Q: What surface does this antibody Fv cover on its target, a sterol binding protein from Thermoplasmata?
Target: MTMEEQLRGLIDKFNKKMAEDEKMRDEVKHLTKTVNIDLDTEKYSFKLENAEIFDFSCTALNEADVVITSTPENLQKLLDKELRPMRAYLTKKITIKGKIQDLMFLKKFF
Starting Fv: VH: QVQLQESGPELVKPGASVKISCKASGYVFTFFYMSWVKQSNGKSLEWIGIIDTRKGETNYNQKFKGKATLTVDQASSTAYMQLNSLTSEDSAVYYCVRVTRDYRAMDYWGQGTTLTVSS VL: DIVLTQSPSSIYASLGERVTLTCKASQDINYRLNWFQQKPGKSPKTLIYRASYLLDGVPSRFSGGGSGQDYSLTISSLEFEDIGIYYCLQAYSGPETFGGGTRLEIK

The two are predicted to dock like this:
């Protein structure tokens, strides 16, 4: 299973939760962002608007509002819940170029 | 609670048309596609087609082109399937099914609408 | 069209047994495989999407696996409520297609 497949799984889980939970949707619906995920050998992008993630691609955007940098190994540990998102950020196993307000979305995504 | 409520059973004559409805509640209607599936006696399930609830764009199984027409009404969060030129081969249970936009996963099924075509 | 071949066509098993159903695709479908259960007289209920992800509310005794052309559904300890027909569905390429089903019955 590639990181592509696991990221698509997270996206569907996020979008299902946003569709079904108005309180969670309200917490992030104000964000309009483009996101790059750089995993060294693998690059991904998607868009966030109105609490919905869409336009997932296995390529990076030329410019993105948020750039998440990590490795496939550390991302896998996040997905396996062996590494918590907050701890990953604080220990620099995942780095984020973006604004502090994006942390709420990233916390819900991971 | 996510709910897909289909219209009730239909008994119709050959040559007629029928329009089956599927009312969605408990989620944001435009975040998902809607598919329709036929289950006939003595046969397994057949995919009819899918509709983008936001744009109204459709994609049909070639077998059902001309037979089925899919539409949506966003204001009422309702999907529709019209079946034309009915024959006894169209007698079946028809399901609406919520489909995720990224995986195309069928994650929630309606209760089914039984259609009986009889002279 | 992608053909899904389910085997076995029927399983007759005892309570508490481990049961494995298979679904073989005519080509690689890259994990785009769903499993759903239809109990007698009921509408289908999806159990697993993306080959291995359980939907919320599905008992943990269900698990999915496989890749490429070969997928499986496992029930770790069979219960009375698991009686029914299990179908696989590919959502990789249009038209989406279903397997012929596996009937699961309790001995």
């Amino acid at each position: 299973m590639t990181m592509e497949e696991q990221l698509r799984g997270l996206i569907d889980k996020f979008n299902k939760k946003m569709a079904e939970d108005e309180k969670m949707r309200d917490e992030v619906k104000h964000l309009t962002k483009t996101v790059n995920i750089d995993l060294d050998t693998e690059k991904y992008s998607f868009k966030l608007e109105n609490a919905e993630i869409f336009d997932f691609s296995c390529t990076a955007l030329n410019e993105a509002d948020v750039v998440i940098t990590s490795t496939p190994e550390n991302l896998q540990k996040l997905l396996d819940k062996e590494l918590r998102p907050m701890r990953a950020y604080l220990t620099k196993k995942i780095t984020i170029k973006g604004k502090i307000q994006d942390l709420m979305f990233l916390k819900k995504f991971f | 609670q996510v709910q897909l409520q289909e219209s009730g059973p239909e008994l119709v004559k050959p040559g007629a048309s029928v329009k089956i409805s599927c009312k969605a509640s408990g989620y944001v209607f435009t975040f998902f596609y809607m598919s329709w599936v036929k289950q006939s006696n003595g046969k397994s399930l057949e995919w009819i087609g899918i509709i983008d609830t936001r744009k109204g764009e459709t994609n049909y199984n070639q077998k059902f082109k001309g037979k089925a027409t899919l539409t949506v009404d966003q204001a009422s969060s309702t999907a529709y399937m019209q079946l034309n030129s009915l024959t006894s081969e169209d007698s079946a249970v028809y399901y609406c099914v919520r489909v995720t936009r990224d995986y195309r996963a069928m994650d929630y099924w309606g209760q089914g609408t039984t259609l009986t075509v009889s002279s | 069209d992608i053909v899904l071949t389910q085997s076995p066509s029927s399983i007759y098993a005892s309570l508490g047994e481990r049961v494995t159903l298979t679904c073989k695709a005519s080509q690689d479908i890259n994990y785009r495989l769903n499993w759903f259960q239809q109990k007698p007289g009921k509408s289908p209920k999806t159990l697993i999407y993306r080959a291995s992800y359980l939907l919320d509310g599905v008992p943990s005794r269900f698990s999915g696996g496989g890749s490429g052309q070969d997928y499986s559904l496992t029930i770790s300890s069979l219960e009375f409520e698991d009686i029914g027909i299990y179908y696989c569905l590919q959502a990789y390429s249009g038209p989406e297609t279903f397997g012929g089903g596996t009937r699961l019955e309790i001995k």

A: It covers a charged helical face, including target E5, R8, D12, K16, A19 and E20, and reaches a neighboring strand at E52. Binder residues are marked HC (heavy chain) or LC (light chain) and numbered sequentially along each chain. All structures and outcomes here are computed, with nothing measured in a lab.

Q: What happens with HC G26Y and Y27L?

A: This candidate is predicted to bind much worse than the start, with no reliable pose. In CDR-H1, HC G26 grazes target A19 and E20, while HC Y27 rests on A19. Crowding at 26 or loss of the ring at 27 could be responsible.

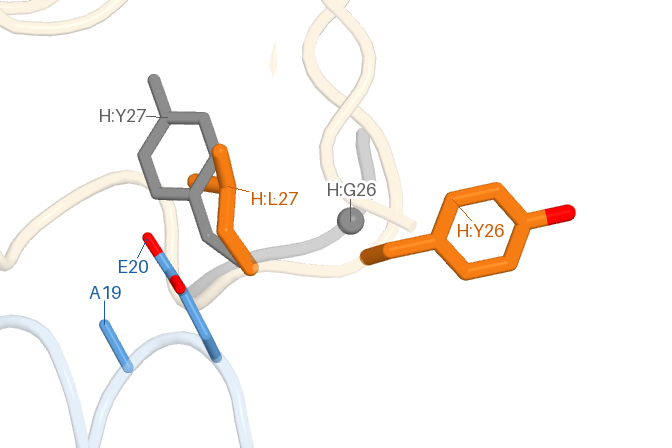
HC G26Y and Y27L near target A19 and E20, with old side chains gray, new ones orange and target residues blue. In every panel, a dashed line is a polar contact in that particular model; the text counts only contacts that most of the models share.

Q: And HC F32L with Y103E?

A: Predicted binding is improved, making this the running best. HC L32 keeps the phenylalanine's contact with target A19 but leaves K16. In CDR-H3, HC E103 hydrogen-bonds to the backbone of target G9, where the tyrosine bonded to that of E5. It also brings a negative charge near target D12, so the gain has no obvious explanation, and neither mutation can take sole credit.

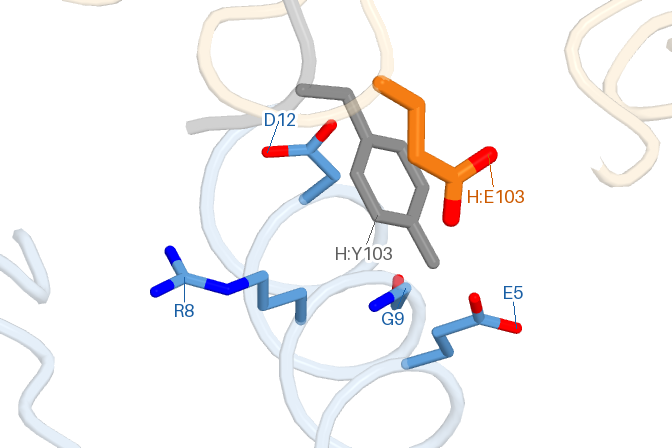
HC Y103E with target E5, R8, G9 and D12.

Q: How do HC T100A and D107E fare?

A: They reduce predicted binding. Alanine lacks the hydroxyl of HC T100 and loses the hydrogen bond to target D12. HC E107 still touches target K16, but without the aspartate's salt bridge. Either loss in CDR-H3 could matter.

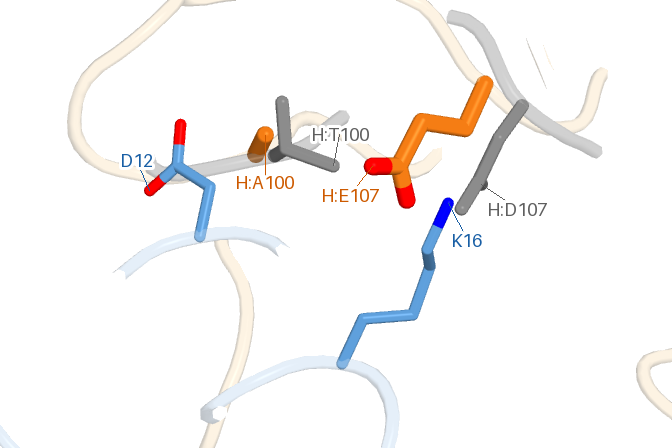
HC T100A and D107E with target D12 and K16.

Q: What about HC T30L and L32V?

A: The pair is predicted to bind much worse, and its placement is uncertain. HC T30 has no lasting target contact, while HC L32 lies against target A19. A shorter, branched valine might fit CDR-H1 poorly, but the contacts do not settle the cause.

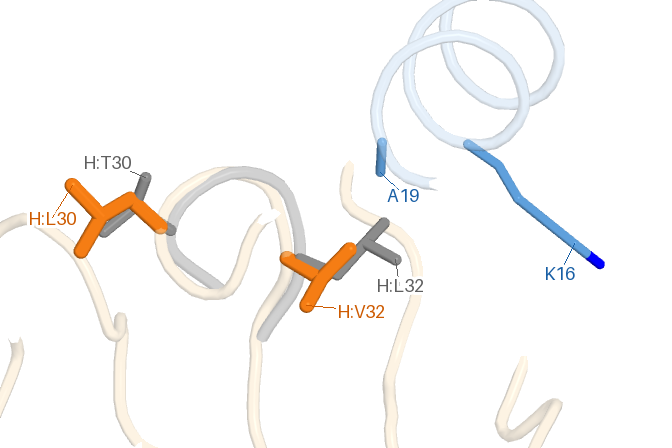
HC T30L and L32V overlaid on the earlier pose, near target K16 and A19.

Q: Suppose HC G26F is paired with Y27L?

A: Predicted binding is greatly reduced, and no dependable pose emerges. In the running best, HC Y27 lies against target A19 and E20, which HC G26 only brushes. As before, the loop may need the glycine's flexibility, the tyrosine's ring, or both.

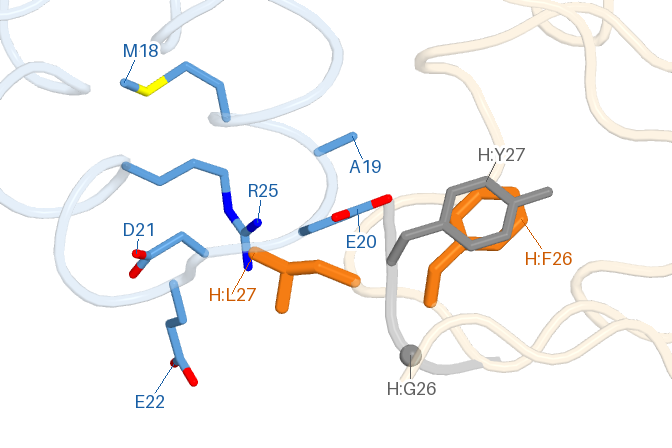
HC G26F and Y27L overlaid on the earlier pose, near target A19, E20 and R25.

Q: What comes of HC G26A and R101M?

A: This candidate is predicted to bind far worse. HC R101, in CDR-H3, forms a salt bridge with target E52 and a hydrogen bond to the I53 backbone. Uncharged methionine makes neither, merely skimming target D12 and E52. That loss is a plausible cause, although HC A26, which just grazes target A19, may contribute.

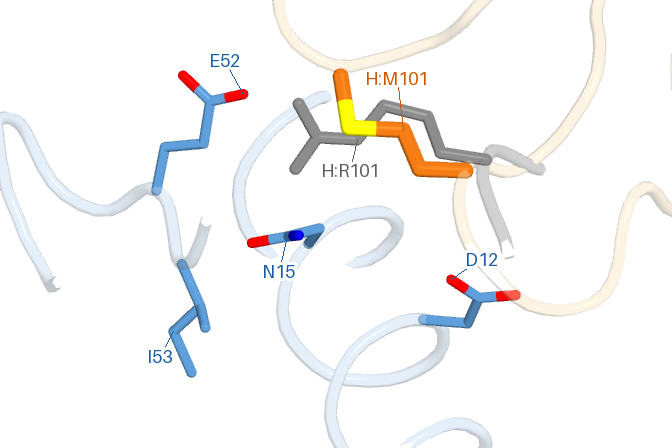
HC R101M with target D12, N15, E52 and I53.

Q: And HC L32D with E103K?

A: Predicted binding is sharply reduced, with no trustworthy pose. Aspartate replaces a nonpolar contact on target A19 with a charge. Lysine at HC 103 might seem suited to target D12, but R8 is nearby too and could repel it. The two effects cannot be separated.

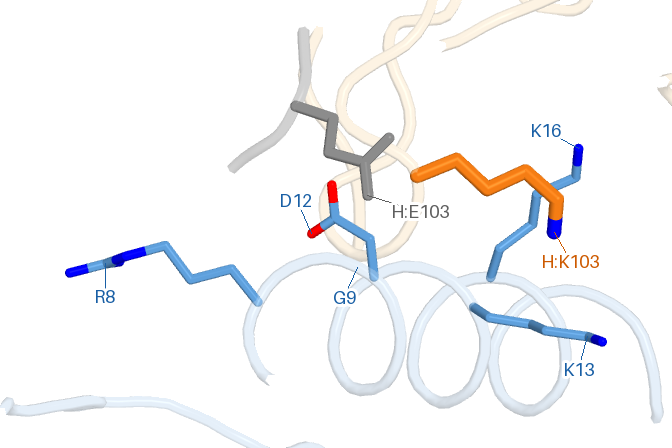
HC L32D's partner mutation, HC E103K, overlaid on the earlier pose near target R8, G9 and D12.

Q: What does HC D102Y do?

A: It is predicted to bind much better and becomes the running best. The aspartate has a salt bridge with target R8 but sits near the like charge of D12. Tyrosine keeps the backbone hydrogen bond to D12 and nestles against target R8, I11, D12 and F56. HC R101 also gains a backbone hydrogen bond to D12. Covering this partly hydrophobic patch and relieving the repulsion probably outweigh the lost salt bridge.

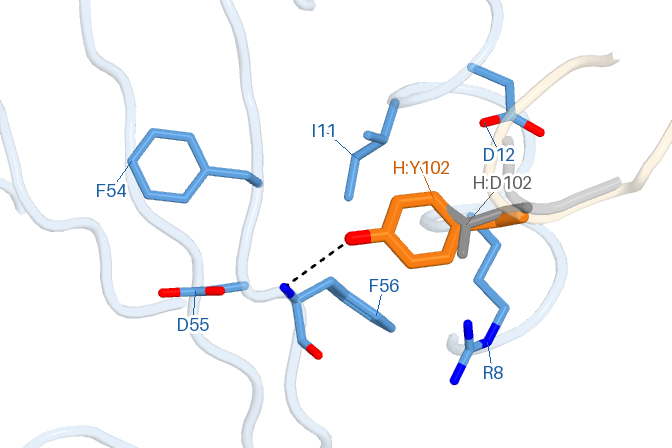
HC D102Y with target R8, I11, D12 and F56.

Q: How about HC V28R?

A: Predicted binding is essentially unchanged, so valine stays. Arginine preserves this CDR-H1 position's backbone-to-backbone hydrogen bond with target A19 and still touches R25, despite their like charges. It stops packing on A19, which suggests the backbone bond matters more than the side chain.

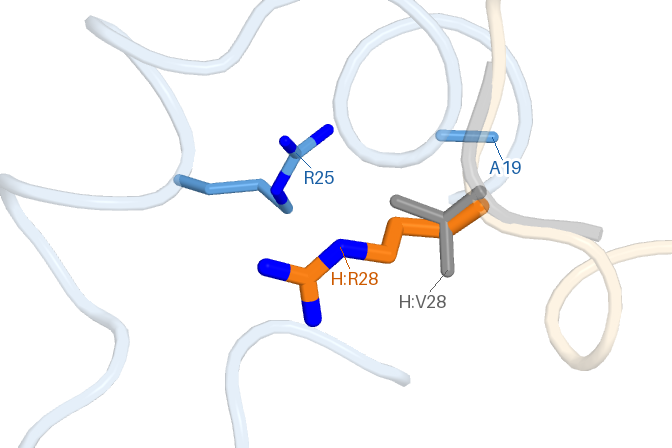
HC V28R with target A19 and R25.

Q: What if HC V28T, T100V, R101E and Y102I come together?

A: The combination is predicted to bind much worse and cannot be placed reliably. It removes the HC 100 hydroxyl that serves target D12, reverses the charge facing E52, and takes the ring away from I11 and F56. Any of these could hurt, and the effect of HC T28 beside target A19 is unknown.

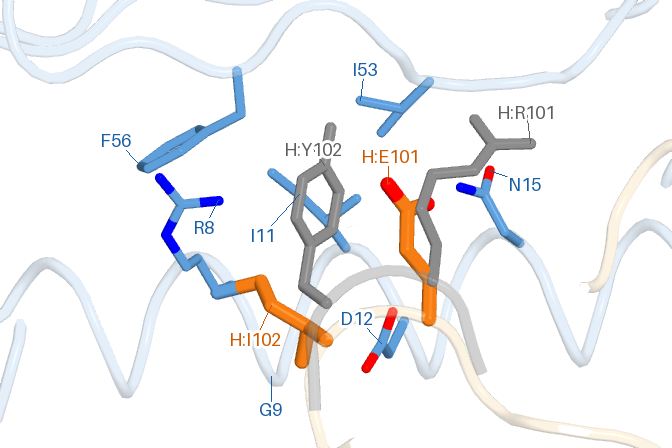
HC R101E and Y102I with target R8, I11, D12, I53 and F56.

Q: And LC L55Q?

A: Predicted binding stays about the same, and the mutation is not kept. Leucine and glutamine alike only brush target K16, so this CDR-L2 position seems peripheral.

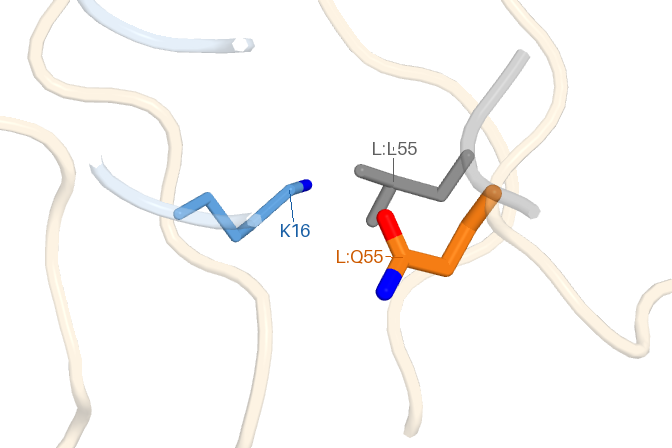
LC L55Q beside target K16.

Q: What follows from HC Y27T, R98S, Y102F and D107M?

A: Predicted binding is greatly reduced, leaving the pose in doubt. The mutations remove the ring lying on target A19 and E20, along with the charges that pair HC R98 with target E20 and HC D107 with target K16. Amid those changes, it is impossible to tell whether HC 102 needs its hydroxyl.

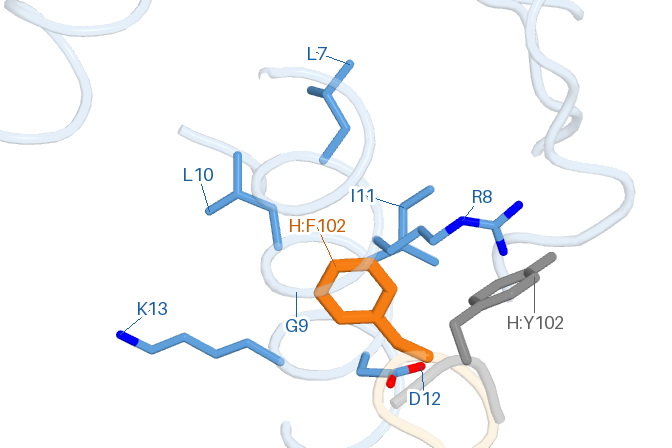
HC Y102F overlaid on the earlier pose, near target R8, I11 and D12.

Q: What about LC N30L?

A: The predicted binding is effectively unchanged, so asparagine remains. Its hydrogen bond from CDR-L1 to target E5 disappears, and leucine finds no stable contact. That bond appears dispensable, perhaps because water can replace it.

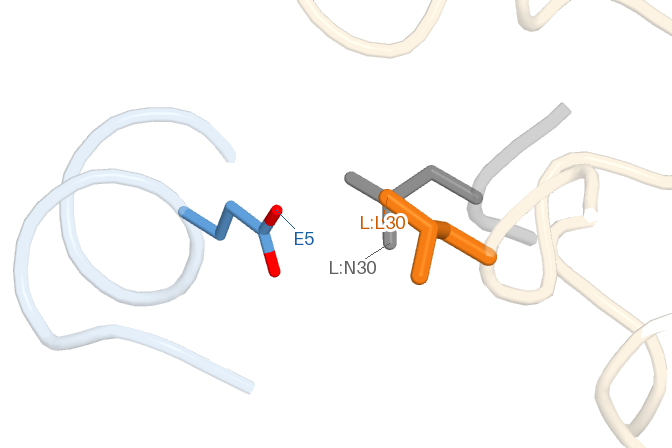
LC N30L beside target E5.

Q: How do HC L32F, Y102D and E103Y fare with LC S52K?

A: This candidate, which restores the starting heavy chain, is predicted to bind much worse. HC F32 regains target K16, and HC Y103 hydrogen-bonds to E5. However, HC D102 gives up target I11 and F56, and HC R101 loses its salt bridge with E52. LC 52 has no lasting contact either way. Losing HC Y102 is probably much of the cause, given its effect alone.

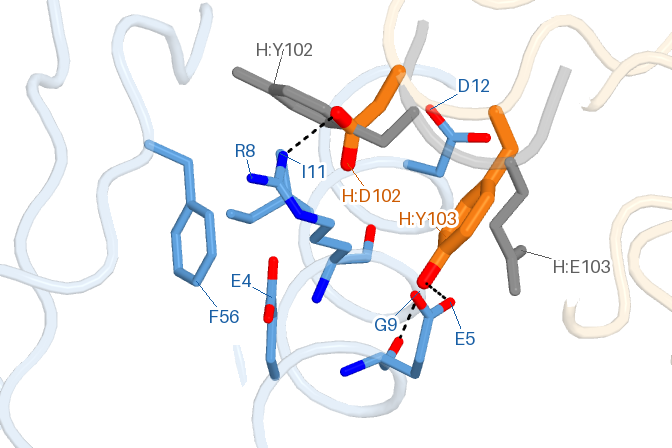
HC Y102D and E103Y with target E5, R8, I11, D12 and F56.

Q: And HC V28I, R54T and R101K with LC Y53R?

A: Predicted binding is improved, and all four enter the running best. HC I28 retains valine's contacts with target A19 and R25. HC T54, in CDR-H2, drops a salt bridge to target E52, while HC K101 keeps its own but loses the bond to the I53 backbone. LC 53 loses a faint contact with target M1, and LC R50 gains a salt bridge with E5. One positive partner may suffice for E52, but no single mutation can be credited.

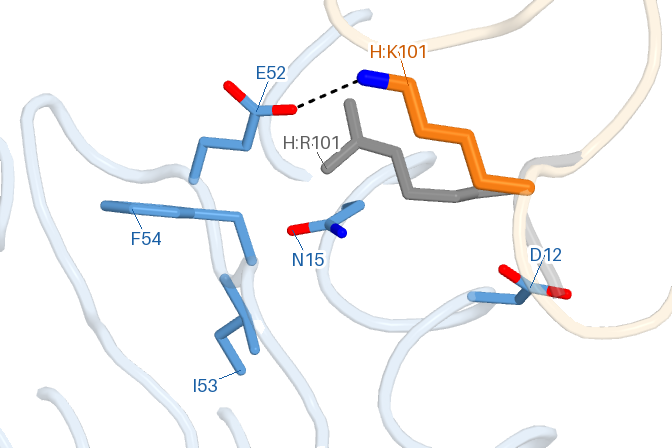
HC R101K with target D12, E52 and I53.

Q: What does HC L32R do?

A: It is predicted to bind far worse. Leucine only grazes target A19, whereas arginine hydrogen-bonds to the D12 backbone and presses against K16. The salt bridge between HC D107 and target K16 disappears, so the added positive charge may disrupt that pairing.

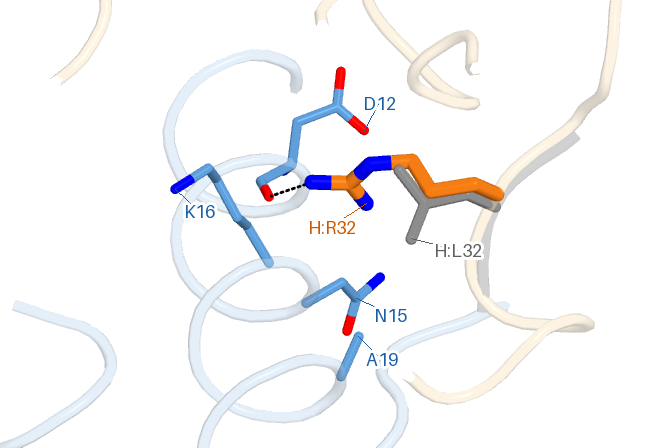
HC L32R with target D12, N15, K16 and A19.

Q: Which design is best overall?

A: The one carrying HC V28I, F32L, R54T, R101K, D102Y and Y103E with LC Y53R. It is predicted to bind much better than the start, with a confidently modelled interface.
Final Fv: VH: QVQLQESGPELVKPGASVKISCKASGYIFTFLYMSWVKQSNGKSLEWIGIIDTTKGETNYNQKFKGKATLTVDQASSTAYMQLNSLTSEDSAVYYCVRVTKYERAMDYWGQGTTLTVSS VL: DIVLTQSPSSIYASLGERVTLTCKASQDINYRLNWFQQKPGKSPKTLIYRASRLLDGVPSRFSGGGSGQDYSLTISSLEFEDIGIYYCLQAYSGPETFGGGTRLEIK

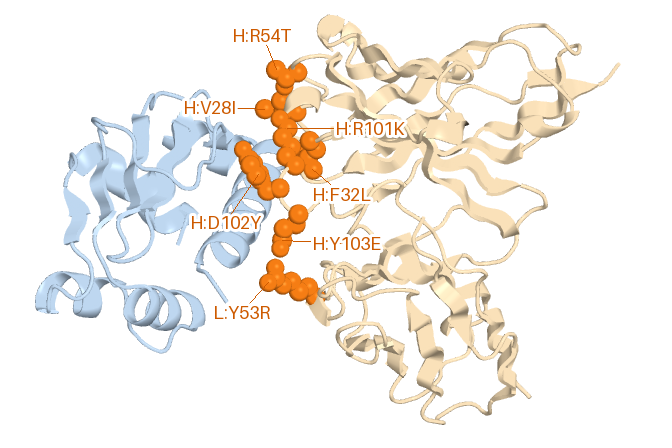
The final complex, with the target pale blue, the binder pale orange and side chains that differ from the start as orange spheres.

Q: So what does this target want from a binder?

A: The predictions most clearly favor tyrosine at HC 102, covering target R8, I11 and F56, with the CDR-H3 backbone hydrogen-bonded to D12. Around it, the favored designs have a hydroxyl at HC 100 for target D12 and matched charges: lysine or arginine at HC 101 for E52, HC R98 for E20, HC D107 for K16, and LC R32 and R50 for E5. They also keep HC E103 beside target G9.

Near target A19, they retain HC G26, aromatic HC Y27 and F31, the backbone bond from HC 28, and leucine at HC 32. LC 30 and 55 tolerate the changes tried. The predictions argue against arginine at HC 32 and aspartate at HC 102. Replacing HC G26 or removing the positive charge at HC 101 also looks risky, though those changes appear only alongside other mutations.